# Tuning a minibinder against a Nudix hydrolase domain

The target is a Nudix hydrolase domain-containing protein from Bacteroidia.

Target sequence: MPETHHSKVIQFCPKCGSNDFPPDSGRSFKCRNCGFHFFINSAAAVAALAFNAKGELLFTRRAITPNKGKLDLPGGFIDPGESAEEALKRELKEELGVNVVSLEYFTSAPNEYVFSGYSVFTLDMAFIVVPESLEGLVAMDDISGFEFIRPADVDFNDLPALSMQYFVKEAGRRL

Starting binder: GLSDEETRAVIAINARLLAAGRGESPEARIARYEERLARVERNLADPKLPPSERRGYETLQGIYQEAIRLVREEQ

The predicted pose of the binder on its target:
Amino acid sequence: MPETHHSKVIQFCPKCGSNDFPPDSGRSFKCRNCGFHFFINSAAAVAALAFNAKGELLFTRRAITPNKGKLDLPGGFIDPGESAEEALKRELKEELGVNVVSLEYFTSAPNEYVFSGYSVFTLDMAFIVVPESLEGLVAMDDISGFEFIRPADVDFNDLPALSMQYFVKEAGRRL
Amino acid sequence: GLSDEETRAVIAINARLLAAGRGESPEARIARYEERLARVERNLADPKLPPSERRGYETLQGIYQEAIRLVREEQ
Repeated sequence: MPETHHSKVIQFCPKCGSNDFPPDSGRSFKCRNCGFHFFINSAAAVAALAFNAKGELLFTRRAITPNKGKLDLPGGFIDPGESAEEALKRELKEELGVNVVSLEYFTSAPNEYVFSGYSVFTLDMAFIVVPESLEGLVAMDDISGFEFIRPADVDFNDLPALSMQYFVKEAGRRL
Repeated sequence: GLSDEETRAVIAINARLLAAGRGESPEARIARYEERLARVERNLADPKLPPSERRGYETLQGIYQEAIRLVREEQ
């Protein structure tokens, strides 16, 4: 296992501080001192597939590290207490000022981000988005810009997330 | 806003994405889109529907209608 894997990083019970916090399964730990049972779950994330009338897909440009300047699909992590639909509506509003009329689940794919020396496994869920309008977009929050690119024209060296590459390929195949 | 031609293009694109189902029978896909279409039509019939939302629901109506048509034609 890589040094970023939870089996290598998690050493102490987060509830009582005991060093007797062994793996209980491939994705859980159980404290032998206080009985705290901790599970590793994939972080949930959402991504938008929004097409303009020219058949081009909306992308964002990252303003921050990691992958500053690279393409991404609009979206982000689901906050505690949100549905996937709520999260995607919120992210589109925050990032681009876009109001959503309809969302349709498209597909999902796994991904992994290494952040602060720790592997964050994600479940990325892509939705087909019908926006109220794609006119007057404003790049806000953690993005520096946006682009419209036909799925067939996307340079995957410029789109590092494997899940996002999969979504773009699948959308292109169905058109 | 979008022209009529641009609206038709958006409808066609999204309908193709929806109609290209995987692992579902054509009957199951049609039933699901008919349920979604019925919800859209209830919203369009609601006198309290904000005017700013009407165009989006009309586009969505077109998307589900076209998706259903495409699935039926593949049979």

All structures and binding changes here are computed predictions, not measurements.

## 1. A9N+R32H

Binder A9, in helix 1, rests against target A53, while R32 in helix 2 has no lasting contact. The pair brings a predicted gain and becomes the working design. N9 adds a hydrogen bond to the backbone of A53, and H32 makes one to target E104. Either could explain the improvement.

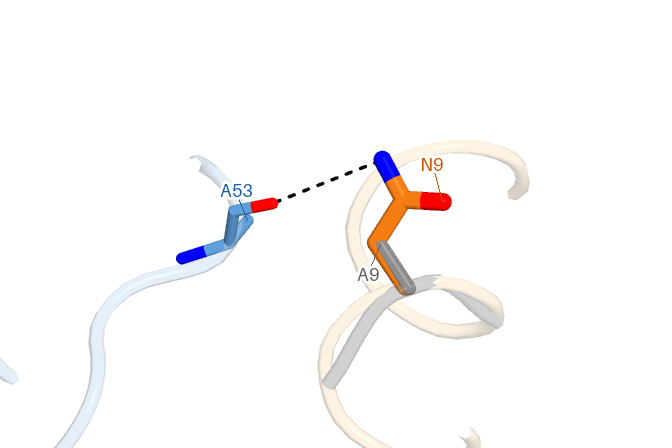
A9N beside target A53, with the old side chain gray, the new one orange and the target blue. These views use one predicted model apiece and draw its polar contacts as dashes; some don't hold up in repeat predictions, and the text doesn't count them.

## 2. L18N+A20V

In helix 1, L18 lies against target E104 and I128, and A20 meets target R174 through packing and a backbone hydrogen bond. Predicted affinity is far lower. No reliable bound arrangement emerges, but putting polar asparagine beside hydrophobic I128 is a plausible cause.

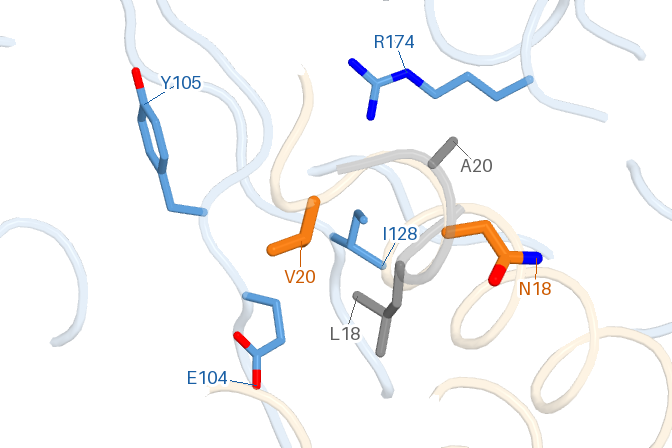
L18N+A20V laid onto the earlier pose, near target E104, Y105, I128 and R174.

## 3. A20S+G56A+T59I

Binder A20 contacts target R174. In helix 3, G56 grazes target V101 and T59 has no stable partner. Predicted affinity rises, and all three mutations are kept.

S20 preserves the R174 contacts, A56 meets target V101 and E132, and I59 reaches target L134. Binder L2 and V10 also pick up L134, and L2 gains a backbone hydrogen bond to target E135. Broader packing may help, as may alanine's preference for helices.

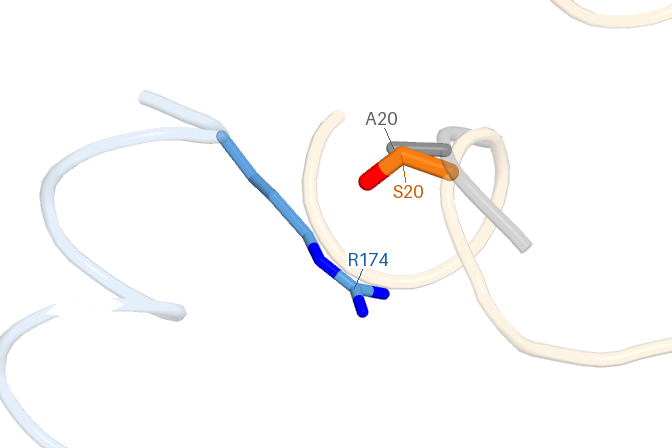
A20S beside target R174.

## 4. L18I

Binder L18 sits against target E104 and I128. Swapping in its isomer leaves predicted affinity about level, so leucine stays. Isoleucine touches the same residues, suggesting that a similar hydrophobic volume serves equally well.

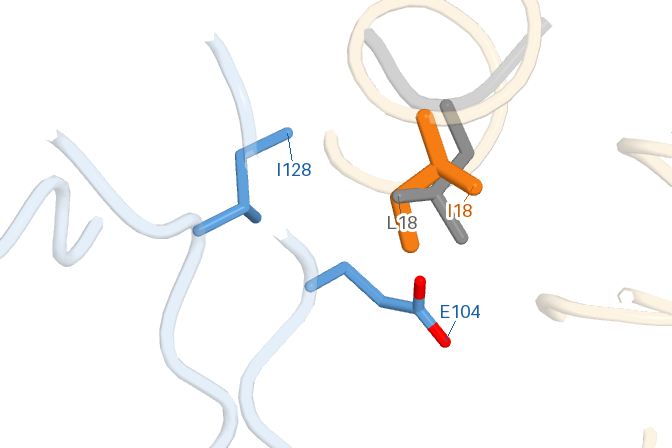
L18I with target E104 and I128.

## 5. V10L

V10, in helix 1, touches target A53 and L134. The result is a predicted gain, and L10 joins the working design. It lies against target N52 and A53, where its longer reach probably improves the fit. The gain comes even though binder N9 loses its hydrogen bond and L2 lets go of target L134 and E135.

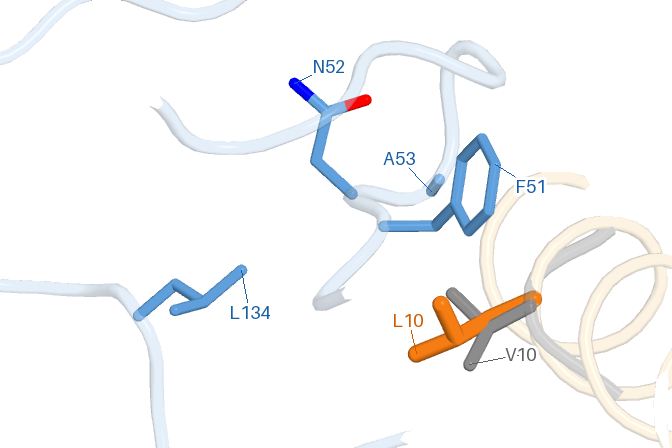
V10L among target F51, N52, A53 and L134.

## 6. N9V+L18V+Y64H

Binder N9 now only brushes target A53, L18 contacts target E104 and I128, and Y64 in helix 3 hydrogen-bonds to target S102 and E104. A large predicted loss follows. V9 settles against A53, but V18 loses I128, H64 makes neither hydrogen bond, and binder I63 leaves target V130. The shorter side chains at 18 and 64 are both suspects.

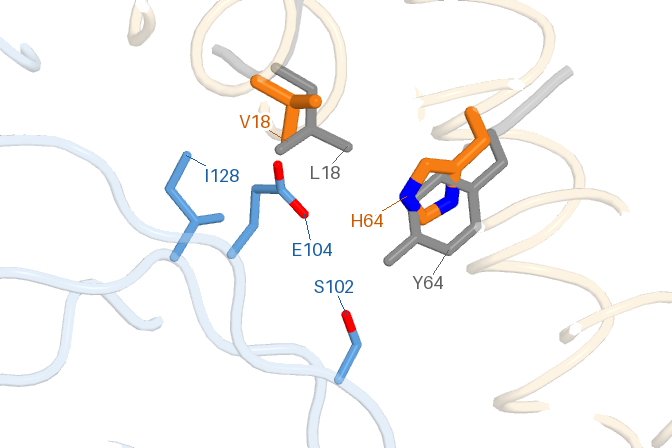
L18V+Y64H with target S102, E104 and I128.

## 7. E53A

Binder E53, in helix 3, lies against target E132, bringing negative charges together. Predicted affinity hardly moves, and the mutation is dropped. The alanine makes a backbone hydrogen bond to E132; perhaps lost packing offsets the relief from repulsion.

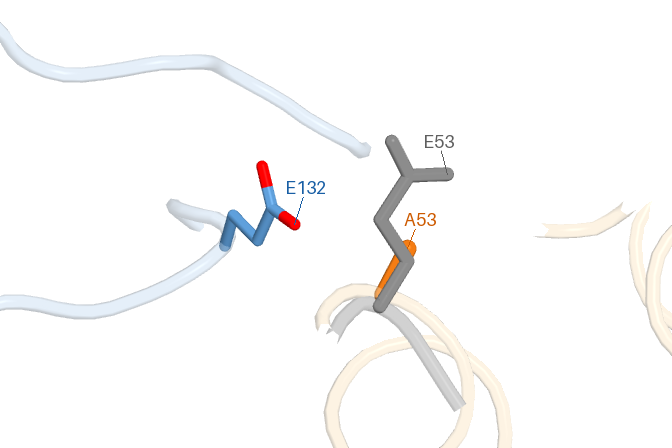
E53A beside target E132.

## 8. L10Y

Binder L10 rests on target N52 and A53. Tyrosine is roughly neutral for predicted binding, so L10 remains. The ring keeps both contacts and adds target L134, suggesting that the site has room for more bulk but does not reward it.

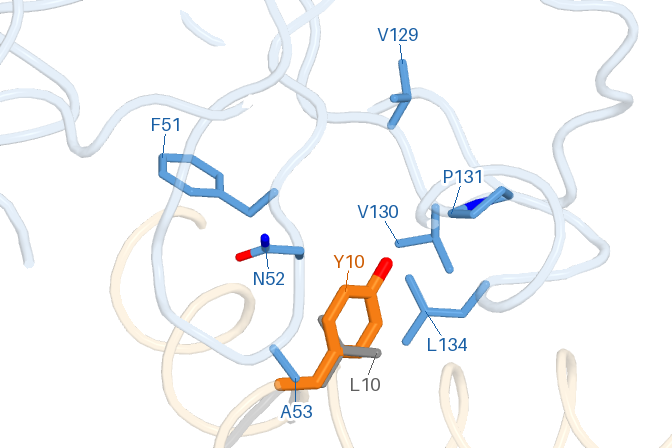
L10Y among target F51, N52, A53, V129, V130, P131 and L134.

## 9. R16M+H32R

R16 in helix 1 skims target R174 and L175, while binder H32 hydrogen-bonds to target E104. Predicted affinity falls sharply. Yet M16 packs against L175, R32 forms a salt bridge with E104, and binder R36 adds packing there. These favorable-looking contacts do not explain the loss.

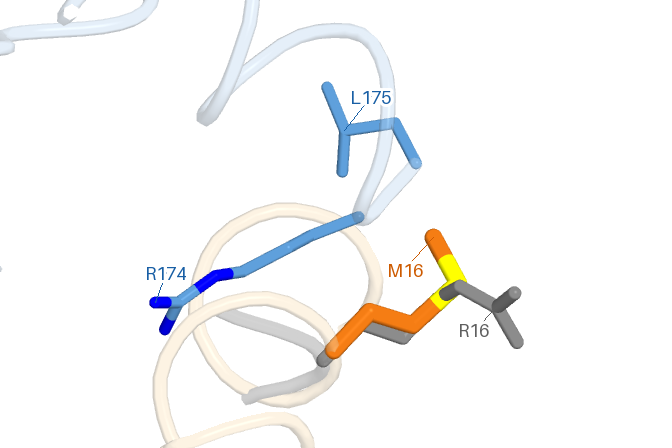
R16M near target R174 and L175.

## 10. E6I+L18V

Early in helix 1, E6 touches target A53; further along, L18 meets target E104 and I128. The predicted loss is large. Both replacements keep those partners, although binder I63 loses target V130. L18V also appears in design 6, hinting that valine is too short for a snug fit, though neither design isolates it.

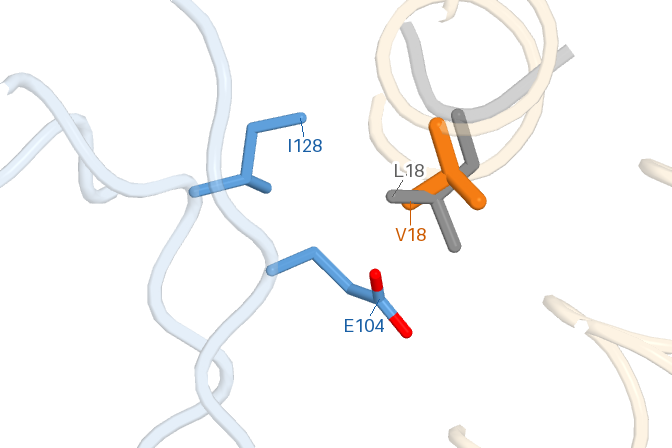
L18V with target E104 and I128.

## 11. N9F+Y64W

Binder N9 grazes target A53, and Y64 hydrogen-bonds to target S102 and E104. This design has lower predicted affinity. F9 spreads over target A53, K54 and G55, but W64 touches E104 without either hydrogen bond, and binder L60 and I63 lose target V130. The added packing may not repay the loss of tyrosine's hydroxyl and a poorer seat for helix 3.

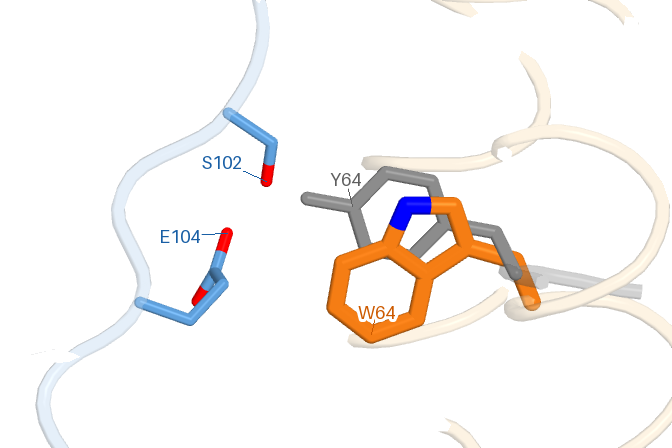
Y64W with target S102 and E104.

## 12. L18F

An aromatic ring replaces binder L18, the neighbor of target E104 and I128. The outcome is a predicted loss. F18 keeps both partners, so the likely problem is shape: a broad, rigid ring may fit less well than leucine or isoleucine.

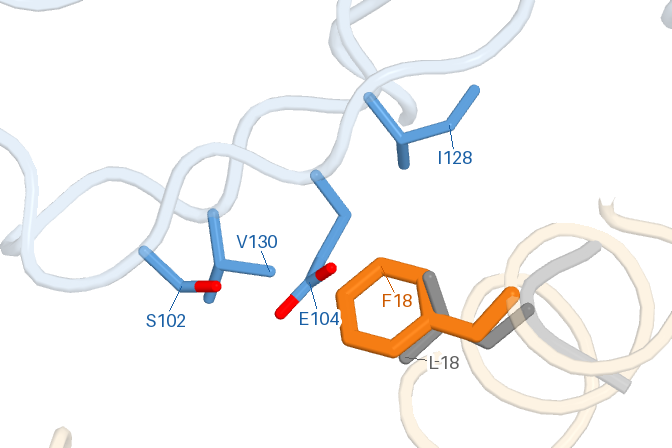
L18F among target S102, E104, I128 and V130.

## 13. N14F+E27D

N14 in helix 1 lightly touches target I128, V129 and V130; E27 in helix 2 has no regular partner. Predicted affinity drops. D27 stays uninvolved, while F14 presses against target F51, I128 and V130. Despite new contacts elsewhere, binder L18 loses I128 and I63 loses V130, so the ring may be crowding out its neighbors.

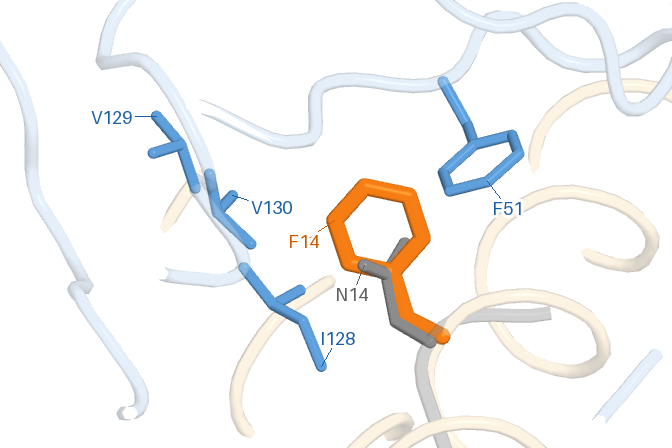
N14F among target F51, I128, V129 and V130.

## 14. R16K+R36E

Binder R16 skims target R174 and L175, and R36 in helix 2 forms a salt bridge with target E104. Predicted affinity is essentially unchanged, and the working design stands. E36 puts a like charge near E104, but K16 meets L175, binder H32 packs against E104, and binder R39 hydrogen-bonds to the backbone of target V101. These may compensate, or the bridge may be worth little.

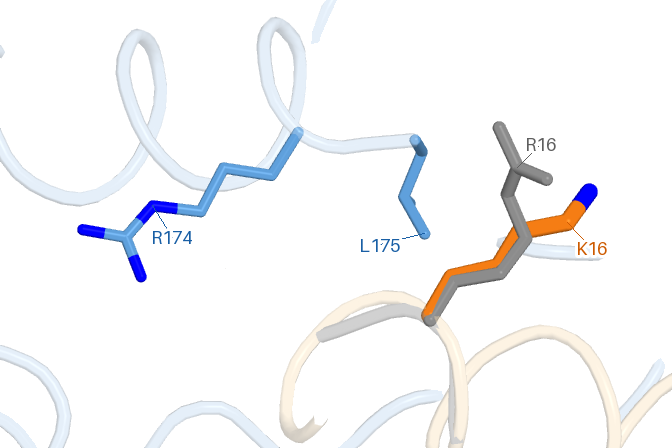
R16K near target R174 and L175.

## 15. E6R+L17R

Binder E6 touches target A53, while L17 in helix 1 nestles among target F51, I128, A171 and L175. The pair causes a steep predicted loss, with no dependable model of the complex. Forcing a charge into L17's hydrophobic pocket is the likeliest reason, though E6R may contribute.

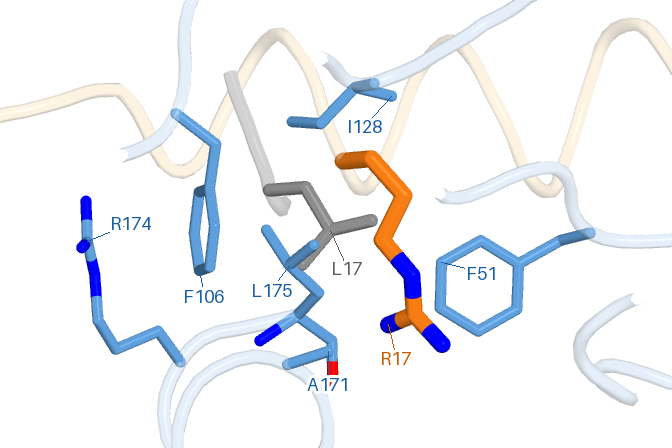
L17R among target F51, F106, I128, A171, R174 and L175.

## 16. R36K+E53K+L60D

Binder R36 pairs with target E104, E53 adjoins target E132, and L60 in helix 3 covers target V101, S102 and V130. Predicted binding holds about steady, and nothing is carried forward.

K36 keeps the salt bridge and hydrogen-bonds to the backbone of target L103, K53 forms a salt bridge with E132, and D60 hydrogen-bonds to S102. Meanwhile binder S20 and Y64 lose their bonds to target R174 and S102, respectively, so the changes may cancel.

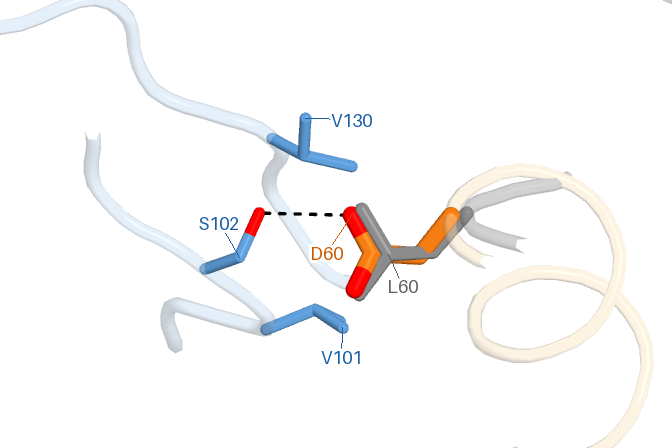
L60D with target V101, S102 and V130.

## 17. L10V+I13R+R36M

In helix 1, L10 touches target N52 and A53, and I13 leans on target F51. Binder R36 bridges to target E104. Predicted affinity is much lower. V10 loses N52, R13 lies across target F51, G55 and L175, and M36 scarcely reaches E104. Reversing V10L probably costs something, and a charge on this hydrophobic surface may add to it.

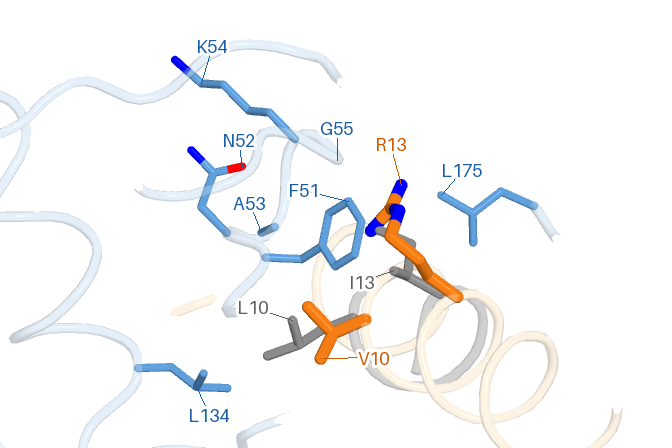
L10V+I13R with target F51 through G55, L134 and L175.

## 18. R16L+L18A+L60F

Binder R16 brushes target R174 and L175, L18 meets target E104 and I128, and L60 covers target V101, S102 and V130. Together the mutations give a large predicted loss. L16 rests on L175 and F60 trades V101 for target L103, while A18 hardly reaches its partners and binder Y64 loses its bond to S102. A gap at 18 would fit the valine designs, though the other mutations may share the blame.

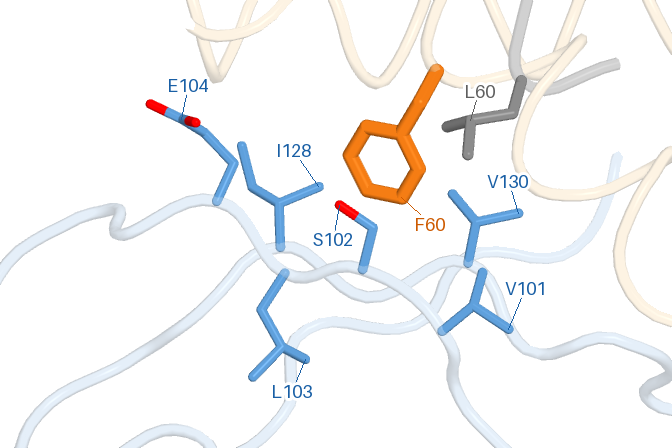
L60F among target V101 through E104, I128 and V130.

## What this target wants

The best is design 5, which carries A9N+V10L+A20S+R32H+G56A+T59I and has far higher predicted affinity than the start.

Final binder: GLSDEETRNLIAINARLLASGRGESPEARIAHYEERLARVERNLADPKLPPSERRAYEILQGIYQEAIRLVREEQ

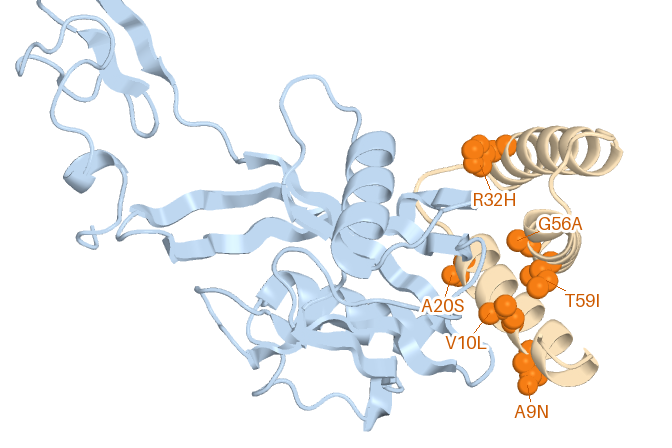
The final complex, with the target pale blue, the binder pale orange and the mutated side chains as orange spheres.

The predictions favor a hydrophobic face on binder helix 1: leucine or tyrosine at 10 against target N52 and A53, isoleucine at 13 on target F51, and leucine at 17 among target F51, I128, A171 and L175. Position 18, over target E104 and I128, does best with leucine or isoleucine.

Around target S102 and E104, they favor hydrogen-bonding partners, namely tyrosine at 64 and possibly histidine at 32. S20, A56 and I59 help as a group. Charges at 36 and 53 look negotiable, and 60 accepts aspartate in at least one combination.

They argue against phenylalanine at 18 and, on the evidence of combined mutations, against small or polar residues there, arginine at 13 or 17, a bulky ring at 14, and replacing Y64. Extra contacts alone do not ensure a predicted gain, especially when they displace existing ones.